The target is an HMA domain-containing protein from Bacillaceae.

Target sequence: MMKAVLQIEPLGCAGCVKKIEDHLSQLNGVKSVNVFPQLGKVRMVFDQTKVNEERLEKTMSTLGFPVISIRN

Starting minibinder: RDIEGRLIRREDGIEIFIMRYGDDLRIRAIRRGDTAYFDIYARRRNRFRRAAAFIVRSRFSDDEDMDDEDRADQMMDVFLQNLPAIRRAIAQ

The predicted pose of the binder on its target:
């Protein structure tokens, strides 16, 4: 299992939070998703043999929330 | 958002952050374990004076997989969510 914190722009709406949570949680290999909307942080725990950071980034970009940086 | 902050010290499970919110507020946050204490200072005649206090407990978000940094982030996120209301209350 691997942890990553994705930095995005701060979020102003609950619908945005739920959208992110739902789409990331559906990816094969994702164990947990925690969104901190005021900080613009998305905390991920995932199986790195099934999903990688690039896939997480692409998912976020497709949803309309480009990832500024990633911290492990 | 016009808020900036930095960690000044992290020792023995105690963290101290100094934050700025615009030109009118300064915030000193002290975290001890699962509790964060925010002292809010408002500018009055070019001096910052204590105007409010806000306390956040992380017990709602306690998770076996969540590390200490994640708990600190969650508590800060809760404070930031409430900060506009605190600012409005101070301005009255």
């Amino acid at each position: 299992m691997m942890k990553a914190v994705l930095q995005i722009e701060p979020l102003g709406c609950a619908g945005c939070v739920k959208k992110i949570e739902d789409h990331l949680s559906q990816l094969n290999g994702v164990k947990s998703v925690n969104v901190f909307p005021q900080l613009g942080k998305v905390r991920m725990v995932f199986d790195q043999t099934k999903v990688n950071e690039e896939r997480l980034e692409k998912t976020m970009s497709t949803l309309g929330f480009p990832v500024i940086s990633i911290r492990n | 958002r016009d808020i900036e902050g930095r960690l000044i010290r992290r020792e023995d499970g105690i963290e101290i952050f100094i934050m700025r919110y615009g030109d009118d507020l300064r915030i000193r946050a002290i975290r001890r374990g699962d509790t964060a204490y925010f002292d809010i200072y408002a500018r009055r005649r070019n001096r910052f004076r204590r105007a409010a206090a806000f306390i956040v407990r992380s017990r709602f978000s306690d998770d076996e997989d969540m590390d200490d940094e994640d708990r600190a982030d969650q508590m800060m996120d809760v404070f930031l969510q409430n900060l506009p209301a605190i600012r409005r209350a101070i301005a009255q």

Every structure and every effect on binding described here comes from a computational prediction, not from measurement.

## Round 1: D73E

D73E comes out behind the starting design in the prediction. Asp73, in the binder's helix, rests against the target's Phe36, Leu39 and Lys41 and forms a salt bridge with that lysine. The longer glutamate keeps these contacts and also reaches target Arg71. The extra charge pairing looks favorable, so the contacts do not explain the loss. The starting design remains the parent.

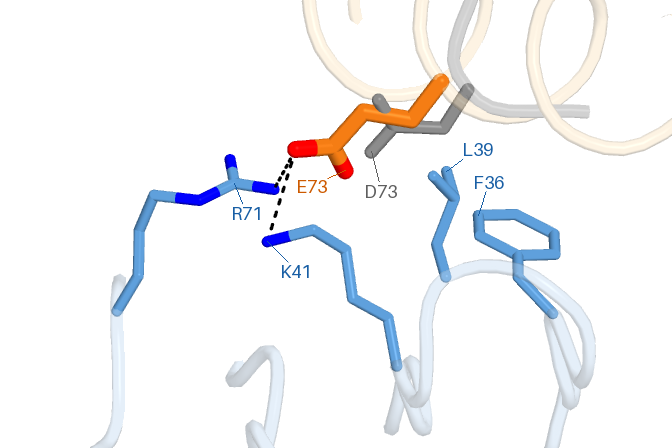
D73E beside target Phe36, Leu39, Lys41 and Arg71, with the old side chain in gray, the new one in orange and target residues in blue. These views use one predicted model apiece and draw its polar contacts as dashes; only those that persist from model to model count as bonds in the text.

## Round 2: D73M + Q81A

D73M + Q81A gives a predicted gain. Met73 gives up the salt bridge to target Lys41 but still lies against Phe36, Leu39 and Lys41, and adds Val5, a largely nonpolar setting that plausibly suits methionine. Farther along the helix, Ala81 touches target Gln38 as Gln81 did, with a much smaller side chain. Either mutation could be responsible, and both pass into the new parent.

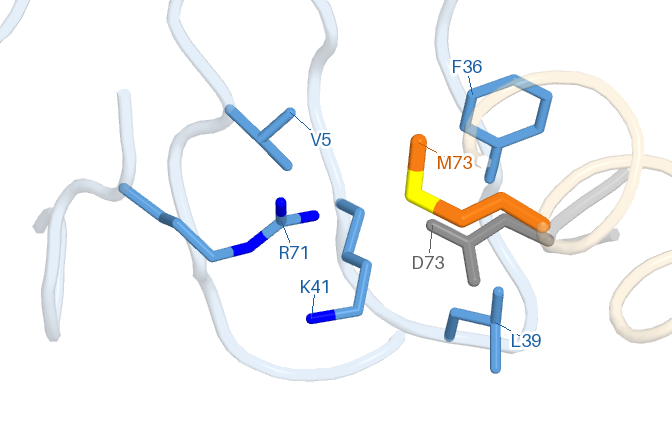
D73M with target Val5, Phe36, Leu39, Lys41 and Arg71.

## Round 3: D67A + E69W

D67A + E69W falls far behind the parent in the prediction. Binder Asp67, in the loop before the helix, loses its salt bridge to target Lys3. Helix residue Glu69 trades its bridge to Arg71 for a tryptophan contact with Val5. The binder shifts, also breaking Asp70's bridge to Lys3 and Asp65's backbone hydrogen bond to Arg43. The new nonpolar contact apparently cannot replace this charge pairing, and neither mutation is kept.

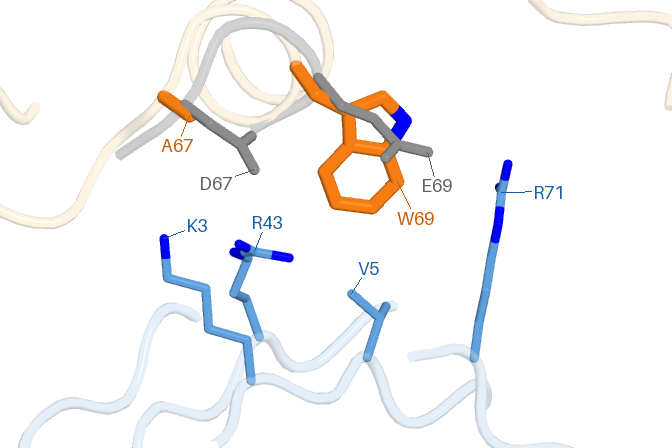
E69W and D67A with target Lys3, Val5, Arg43 and Arg71.

## Round 4: M73E

M73E is a predicted gain and becomes the parent. Glutamate loses methionine's contact with target Val5, stays against Phe36, Leu39 and Lys41, and forms salt bridges with Lys41 and Arg71. The binder's loop also engages further: Ser61 hydrogen-bonds to target Asn34, Asp63 pairs with Arg43, and Asp65 touches Val45.

This design differs from the round 1 variant only by Q81A, so alanine at 81 is favored over glutamine when Glu73 is present. The contacts do not reveal why.

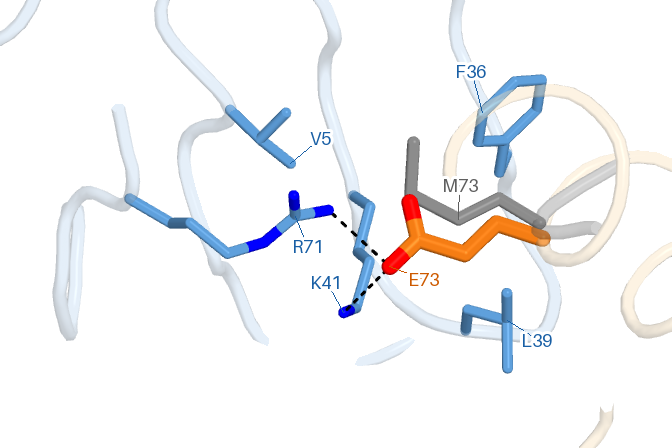
M73E with target Val5, Phe36, Leu39, Lys41 and Arg71.

## Round 5: E69W + E73Q

For E69W + E73Q the predicted loss is large, and the model cannot place the binder reliably. In the parent, both helix glutamates pair with target Arg71, and Glu73 also with Lys41. Neutralizing them together probably leaves this basic patch without a partner. Trp69 has now appeared in two large losses, but never alone, so its share is unknown. The parent stands.

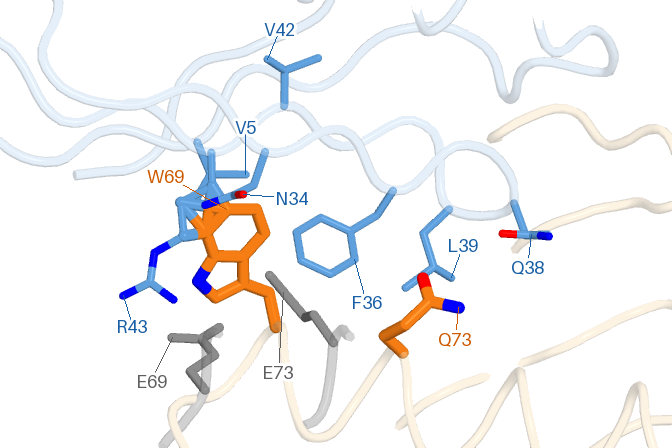
E73Q and E69W with target Val5, Asn34, Phe36, Gln38, Leu39, Val42 and Arg43.

## Round 6: V56I

The prediction puts V56I behind the parent. Position 56 lies in a binder strand, and neither valine nor isoleucine makes lasting contact with the target. Binder Asp65 does lose its contact with target Val45. The extra methyl group may act indirectly through the binder's fold, but the contacts offer no clear cause. Val56 stays.

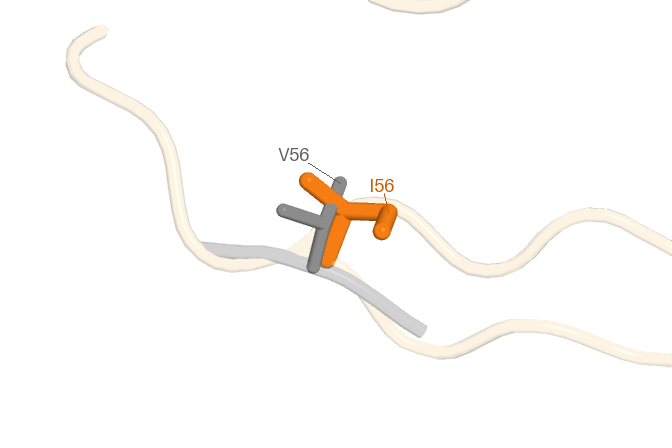
V56I, with no target residue near enough to be drawn.

## Round 7: D63Q

D63Q brings a large predicted loss, with no dependable binding arrangement. In the parent, loop residue Asp63 hydrogen-bonds to target Ser32 and forms a salt bridge with Arg43. Glutamine can still make hydrogen bonds, but it is longer and uncharged, which suggests that this loop relies on the charge or the short reach of aspartate. The mutation is dropped.

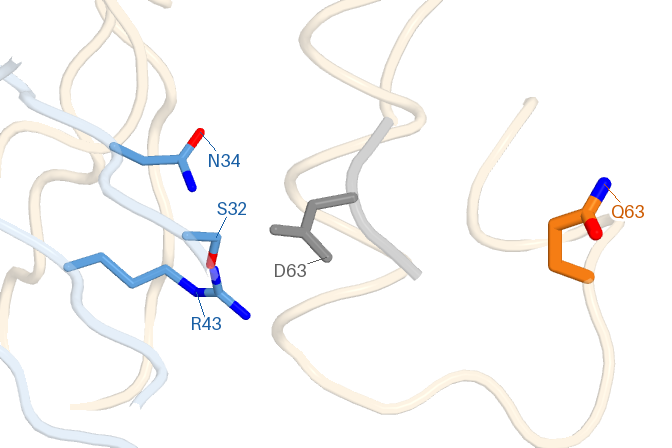
D63Q laid onto the parent's pose, with target Ser32, Asn34 and Arg43.

## Round 8: D65R + D70W

D65R + D70W comes out behind in the prediction. Loop residue Asp65 had paired with target Lys31, touched Val45 and made a backbone hydrogen bond to Arg43, whereas arginine finds no stable partner. In the helix, Trp70 replaces salt bridges to target Lys3 and Arg43 with a broad contact across Lys3, Ala4, Val5 and Arg43, plus a backbone hydrogen bond to Arg43.

The binder moves, bringing its Asp63 to target Met1 and Lys3 and its Glu64 to Val45. The Ser61 bond to Asn34 is lost, as are the contacts of Asp63 and Met66 with Arg43. The new contacts may only partly offset the lost charge pairing, and the parent is unchanged.

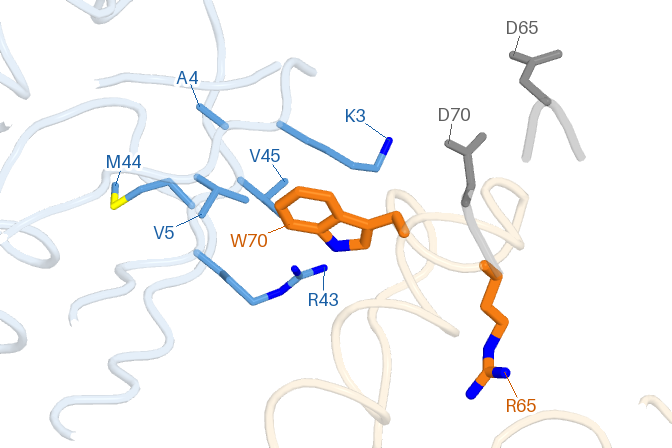
D70W and D65R, with the old binder laid onto the new pose beside target Lys3, Ala4, Val5, Arg43, Met44 and Val45.

## Round 9: M76F

M76F lands far behind in the prediction, and the complex has no well-defined arrangement. Met76, in the binder's helix, only grazes target Leu39, too little contact to explain such a loss. A rigid aromatic ring might crowd the interface or disturb the helix's seat on the rest of the binder. Methionine is retained.

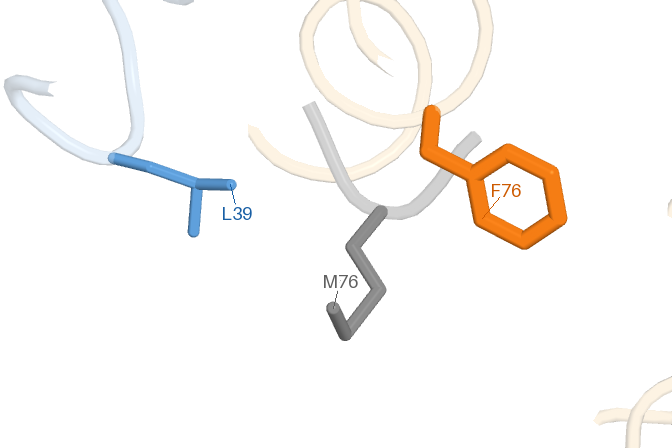
M76F laid onto the parent's pose, with target Leu39.

## Round 10: S61E

With S61E, the predicted loss is large and the binder's placement becomes uncertain. The parent's Ser61 hydrogen-bonds from the loop to Asn34 on a target strand. Glutamate is longer and adds charge to an already acidic loop, so it may be unable to reproduce that bond. Although acidic residues suit the target's basic side chains, this one is not carried forward.

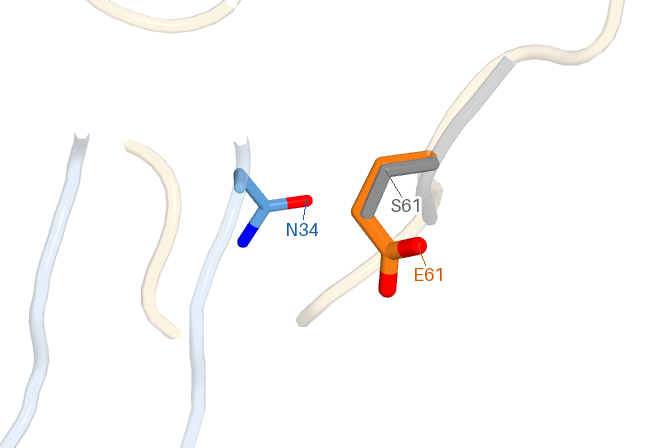
S61E laid onto the parent's pose, with target Asn34.

## Round 11: D70H + D77N

D70H + D77N trails the parent by a wide margin in the prediction, with no trustworthy model of the complex. Binder Asp70 had bridged target Lys3 and Arg43. Asp77, about two helical turns on, had rested against Phe36, Gln38 and Leu39 and hydrogen-bonded to the backbone of the latter two. A carboxylate suits both basic side chains and backbone NH groups, so either replacement could be costly. Both aspartates stay.

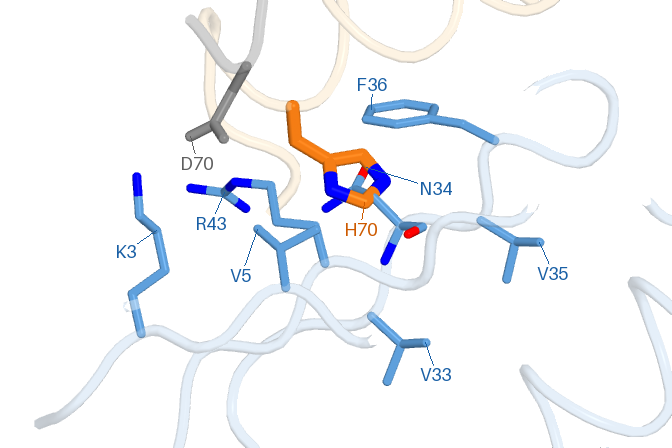
D70H laid onto the parent's pose, with target Lys3, Val5, Val33, Asn34, Val35, Phe36 and Arg43.

## Round 12: E73A + L80N

A large predicted loss follows E73A + L80N. Ala73 reaches only target Phe36, giving up Leu39 and the salt bridges to Lys41 and Arg71. Asn80 keeps leucine's contact with Gln38 but also loses Leu39. Elsewhere, binder Met76 meets Leu39, and Asp65 bonds to Ser32 and takes over the Arg43 salt bridge from Asp63. These adjustments seem insufficient for a helix that has lost both charge and nonpolar bulk, and the pair is discarded.

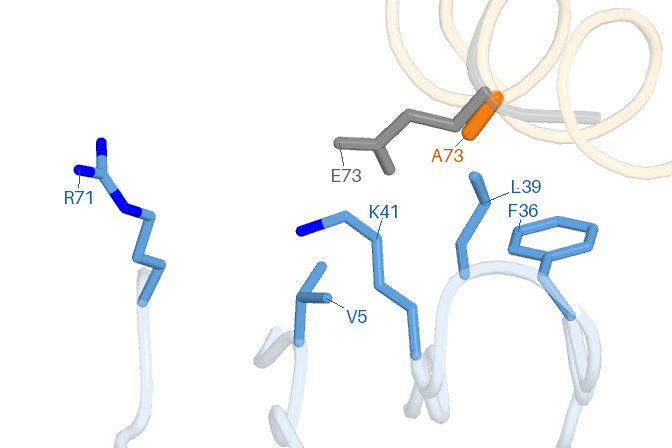
E73A with target Val5, Phe36, Leu39, Lys41 and Arg71.

## Round 13: S61L

S61L comes out far behind in the prediction. Leucine cannot make serine's side-chain hydrogen bond to target Asn34, and it settles against nothing else on the target. The binder shifts, and its Asp63 separates from Arg43. Nonpolar bulk alone does not appear to hold this part of the loop in place, so Ser61 remains.

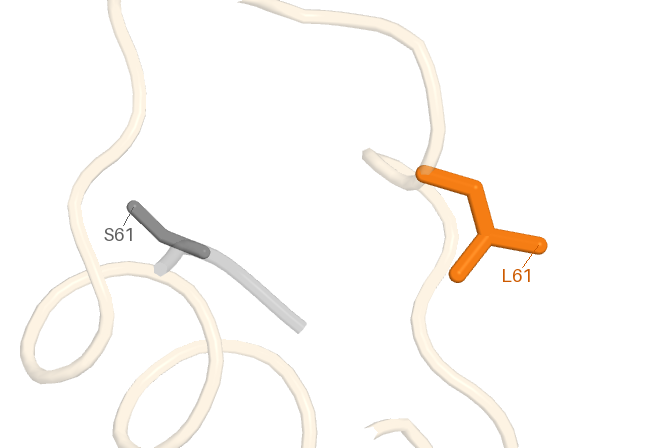
S61L, with the old binder laid onto the new pose and no target residue close enough to be drawn.

## Round 14: D70V

D70V produces a large predicted loss, leaving the model unsure where the binder sits. Valine cannot form Asp70's salt bridges with target Lys3 and Arg43, and its branched side chain is a poor helix former. This single mutation shows that position 70 matters in itself. The milder loss in round 8 hints that tryptophan's broad contact can partly stand in for the charge, although position 65 also changed there. Asp70 is kept.

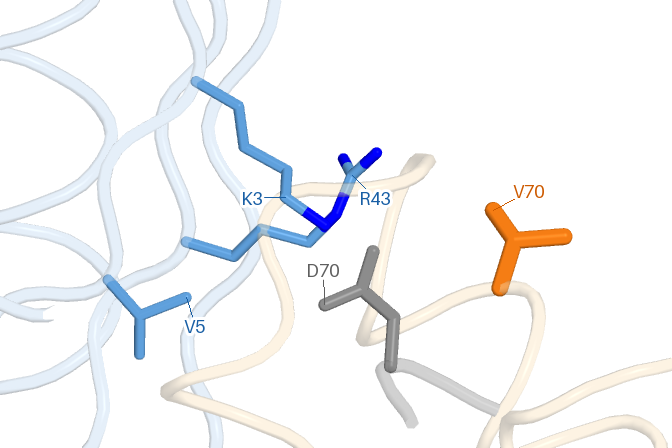
D70V laid onto the parent's pose, with target Lys3, Val5 and Arg43.

## Round 15: A53T + S61K

In the prediction, A53T + S61K ends up far behind. Binder position 53, in a strand, stays clear of the target with either side chain. Lys61 loses the hydrogen bond to target Asn34 and gains no replacement, while Asp63 again parts from Arg43. The resemblance to S61L points toward position 61, though an indirect effect of Thr53 cannot be excluded. Neither mutation is adopted.

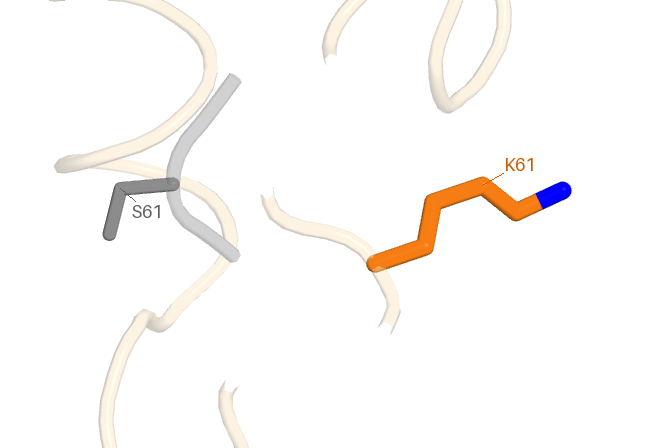
S61K, with the old binder laid onto the new pose and no target residue within drawing range.

## Round 16: S61Y

S61Y comes out ahead in the prediction and becomes the parent. Where serine bonded only to target Asn34, tyrosine lays its ring against Asn34 and Phe36 and hydrogen-bonds to Glu21, on a target helix, and to the backbone of Val35. Binder Arg59 gains a salt bridge with Glu21. Asp63 lets go of Arg43, but Asp65 takes up that pairing and bonds to Ser32.

A flat ring tipped with a hydroxyl can cover surface and make polar bonds at once, which may explain why tyrosine suits a site where glutamate, leucine and lysine did not settle.

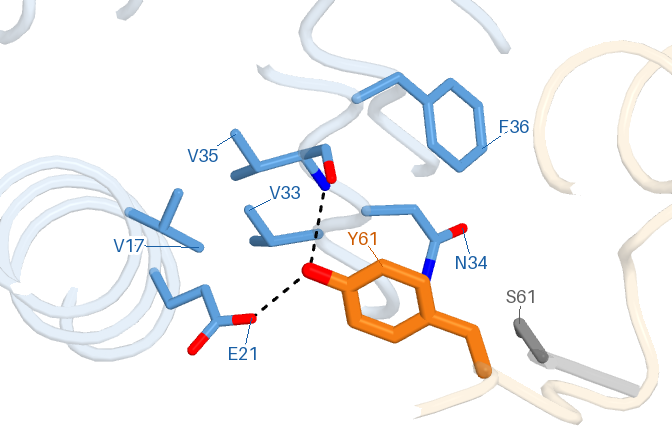
S61Y with target Val17, Glu21, Val33, Asn34, Val35 and Phe36.

## Round 17: D67G + E69P

D67G + E69P gives a large predicted loss and no reliable placement of the binder. The mutations remove the carboxylates that paired with target Lys3 and Arg71, the same ones removed in round 3. Glycine also loosens the loop, and proline constrains the backbone near the start of the helix, so charge and shape may both contribute. The parent carries on unchanged.

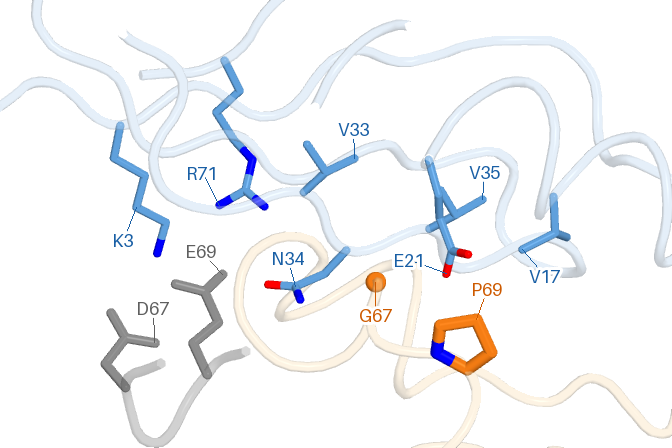
D67G and E69P laid onto the parent's pose, with target Lys3, Val17, Glu21, Val33, Asn34, Val35 and Arg71.

## Round 18: Y61K

The prediction places Y61K far behind the parent. Lysine keeps none of tyrosine's contacts with target Glu21, Asn34, Val35 and Phe36. Binder Arg59 loses Glu21, and Asp65 loses its bond to Ser32 and its salt bridge to Arg43, while Arg1 gains a hydrogen bond to Gln38. Lysine could in principle pair with Glu21 but does not, supporting the idea that tyrosine anchors the surrounding loop. Tyr61 stays.

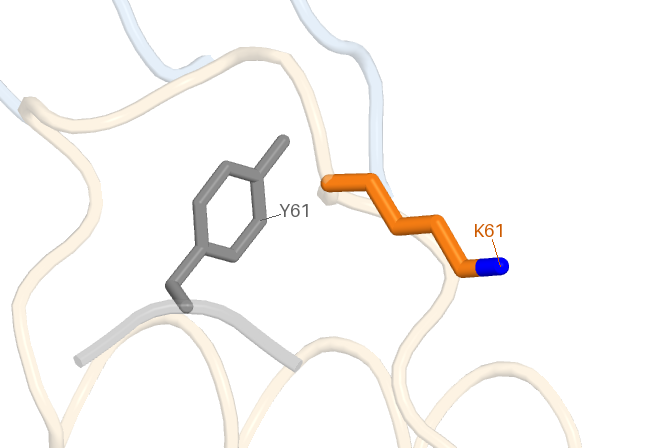
Y61K, with the old binder laid onto the new pose and no target residue near enough to show.

## What this target favors

The best design is the round 16 variant, carrying S61Y + D73E + Q81A. It comes out far ahead of the starting design in the prediction, with a confidently modelled interface.

Final sequence: RDIEGRLIRREDGIEIFIMRYGDDLRIRAIRRGDTAYFDIYARRRNRFRRAAAFIVRSRFYDDEDMDDEDRAEQMMDVFLANLPAIRRAIAQ

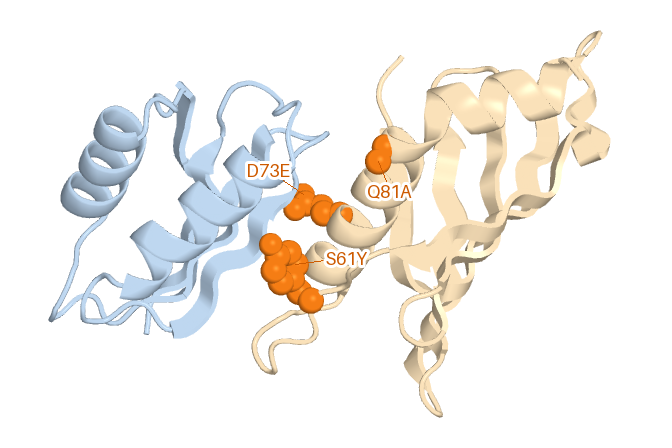
The final complex, with the target in pale blue, the binder in pale orange and side chains that differ from the start as orange spheres.

The predictions favor an acidic loop and helix facing the target's basic residues. Binder Asp65 and Asp70 pair with Arg43, Asp67 and Asp70 with Lys3, Glu69 with Arg71, and Glu73 with Lys41 and Arg71. Asp63, which in the final design hydrogen-bonds to Asn34, is also worth keeping. Single mutations support the acids at 63, 70 and 73, the last in the presence of Ala81, while the evidence for 65, 67 and 69 comes from paired mutations.

Farther along the helix, the favored design covers target Phe36, Gln38 and Leu39. Binder Gln74 touches Phe36, Asp77 bonds to the target loop's backbone, Leu80 supplies nonpolar contact, and position 81 prefers small alanine to glutamine. At position 61, the predictions favor tyrosine, with its ring on Asn34 and Phe36 and hydrogen bonds to Glu21 and Val35, supported by binder Arg59.

They disfavor stripping charge from the acidic stretch, placing glutamate, leucine or lysine at 61, and introducing Phe76 or Ile56 despite how little those positions touch the target. An added salt bridge does not guarantee a predicted gain: Glu73 comes out behind with Gln81 and ahead with Ala81, so each mutation needs to be judged in the design that will carry it.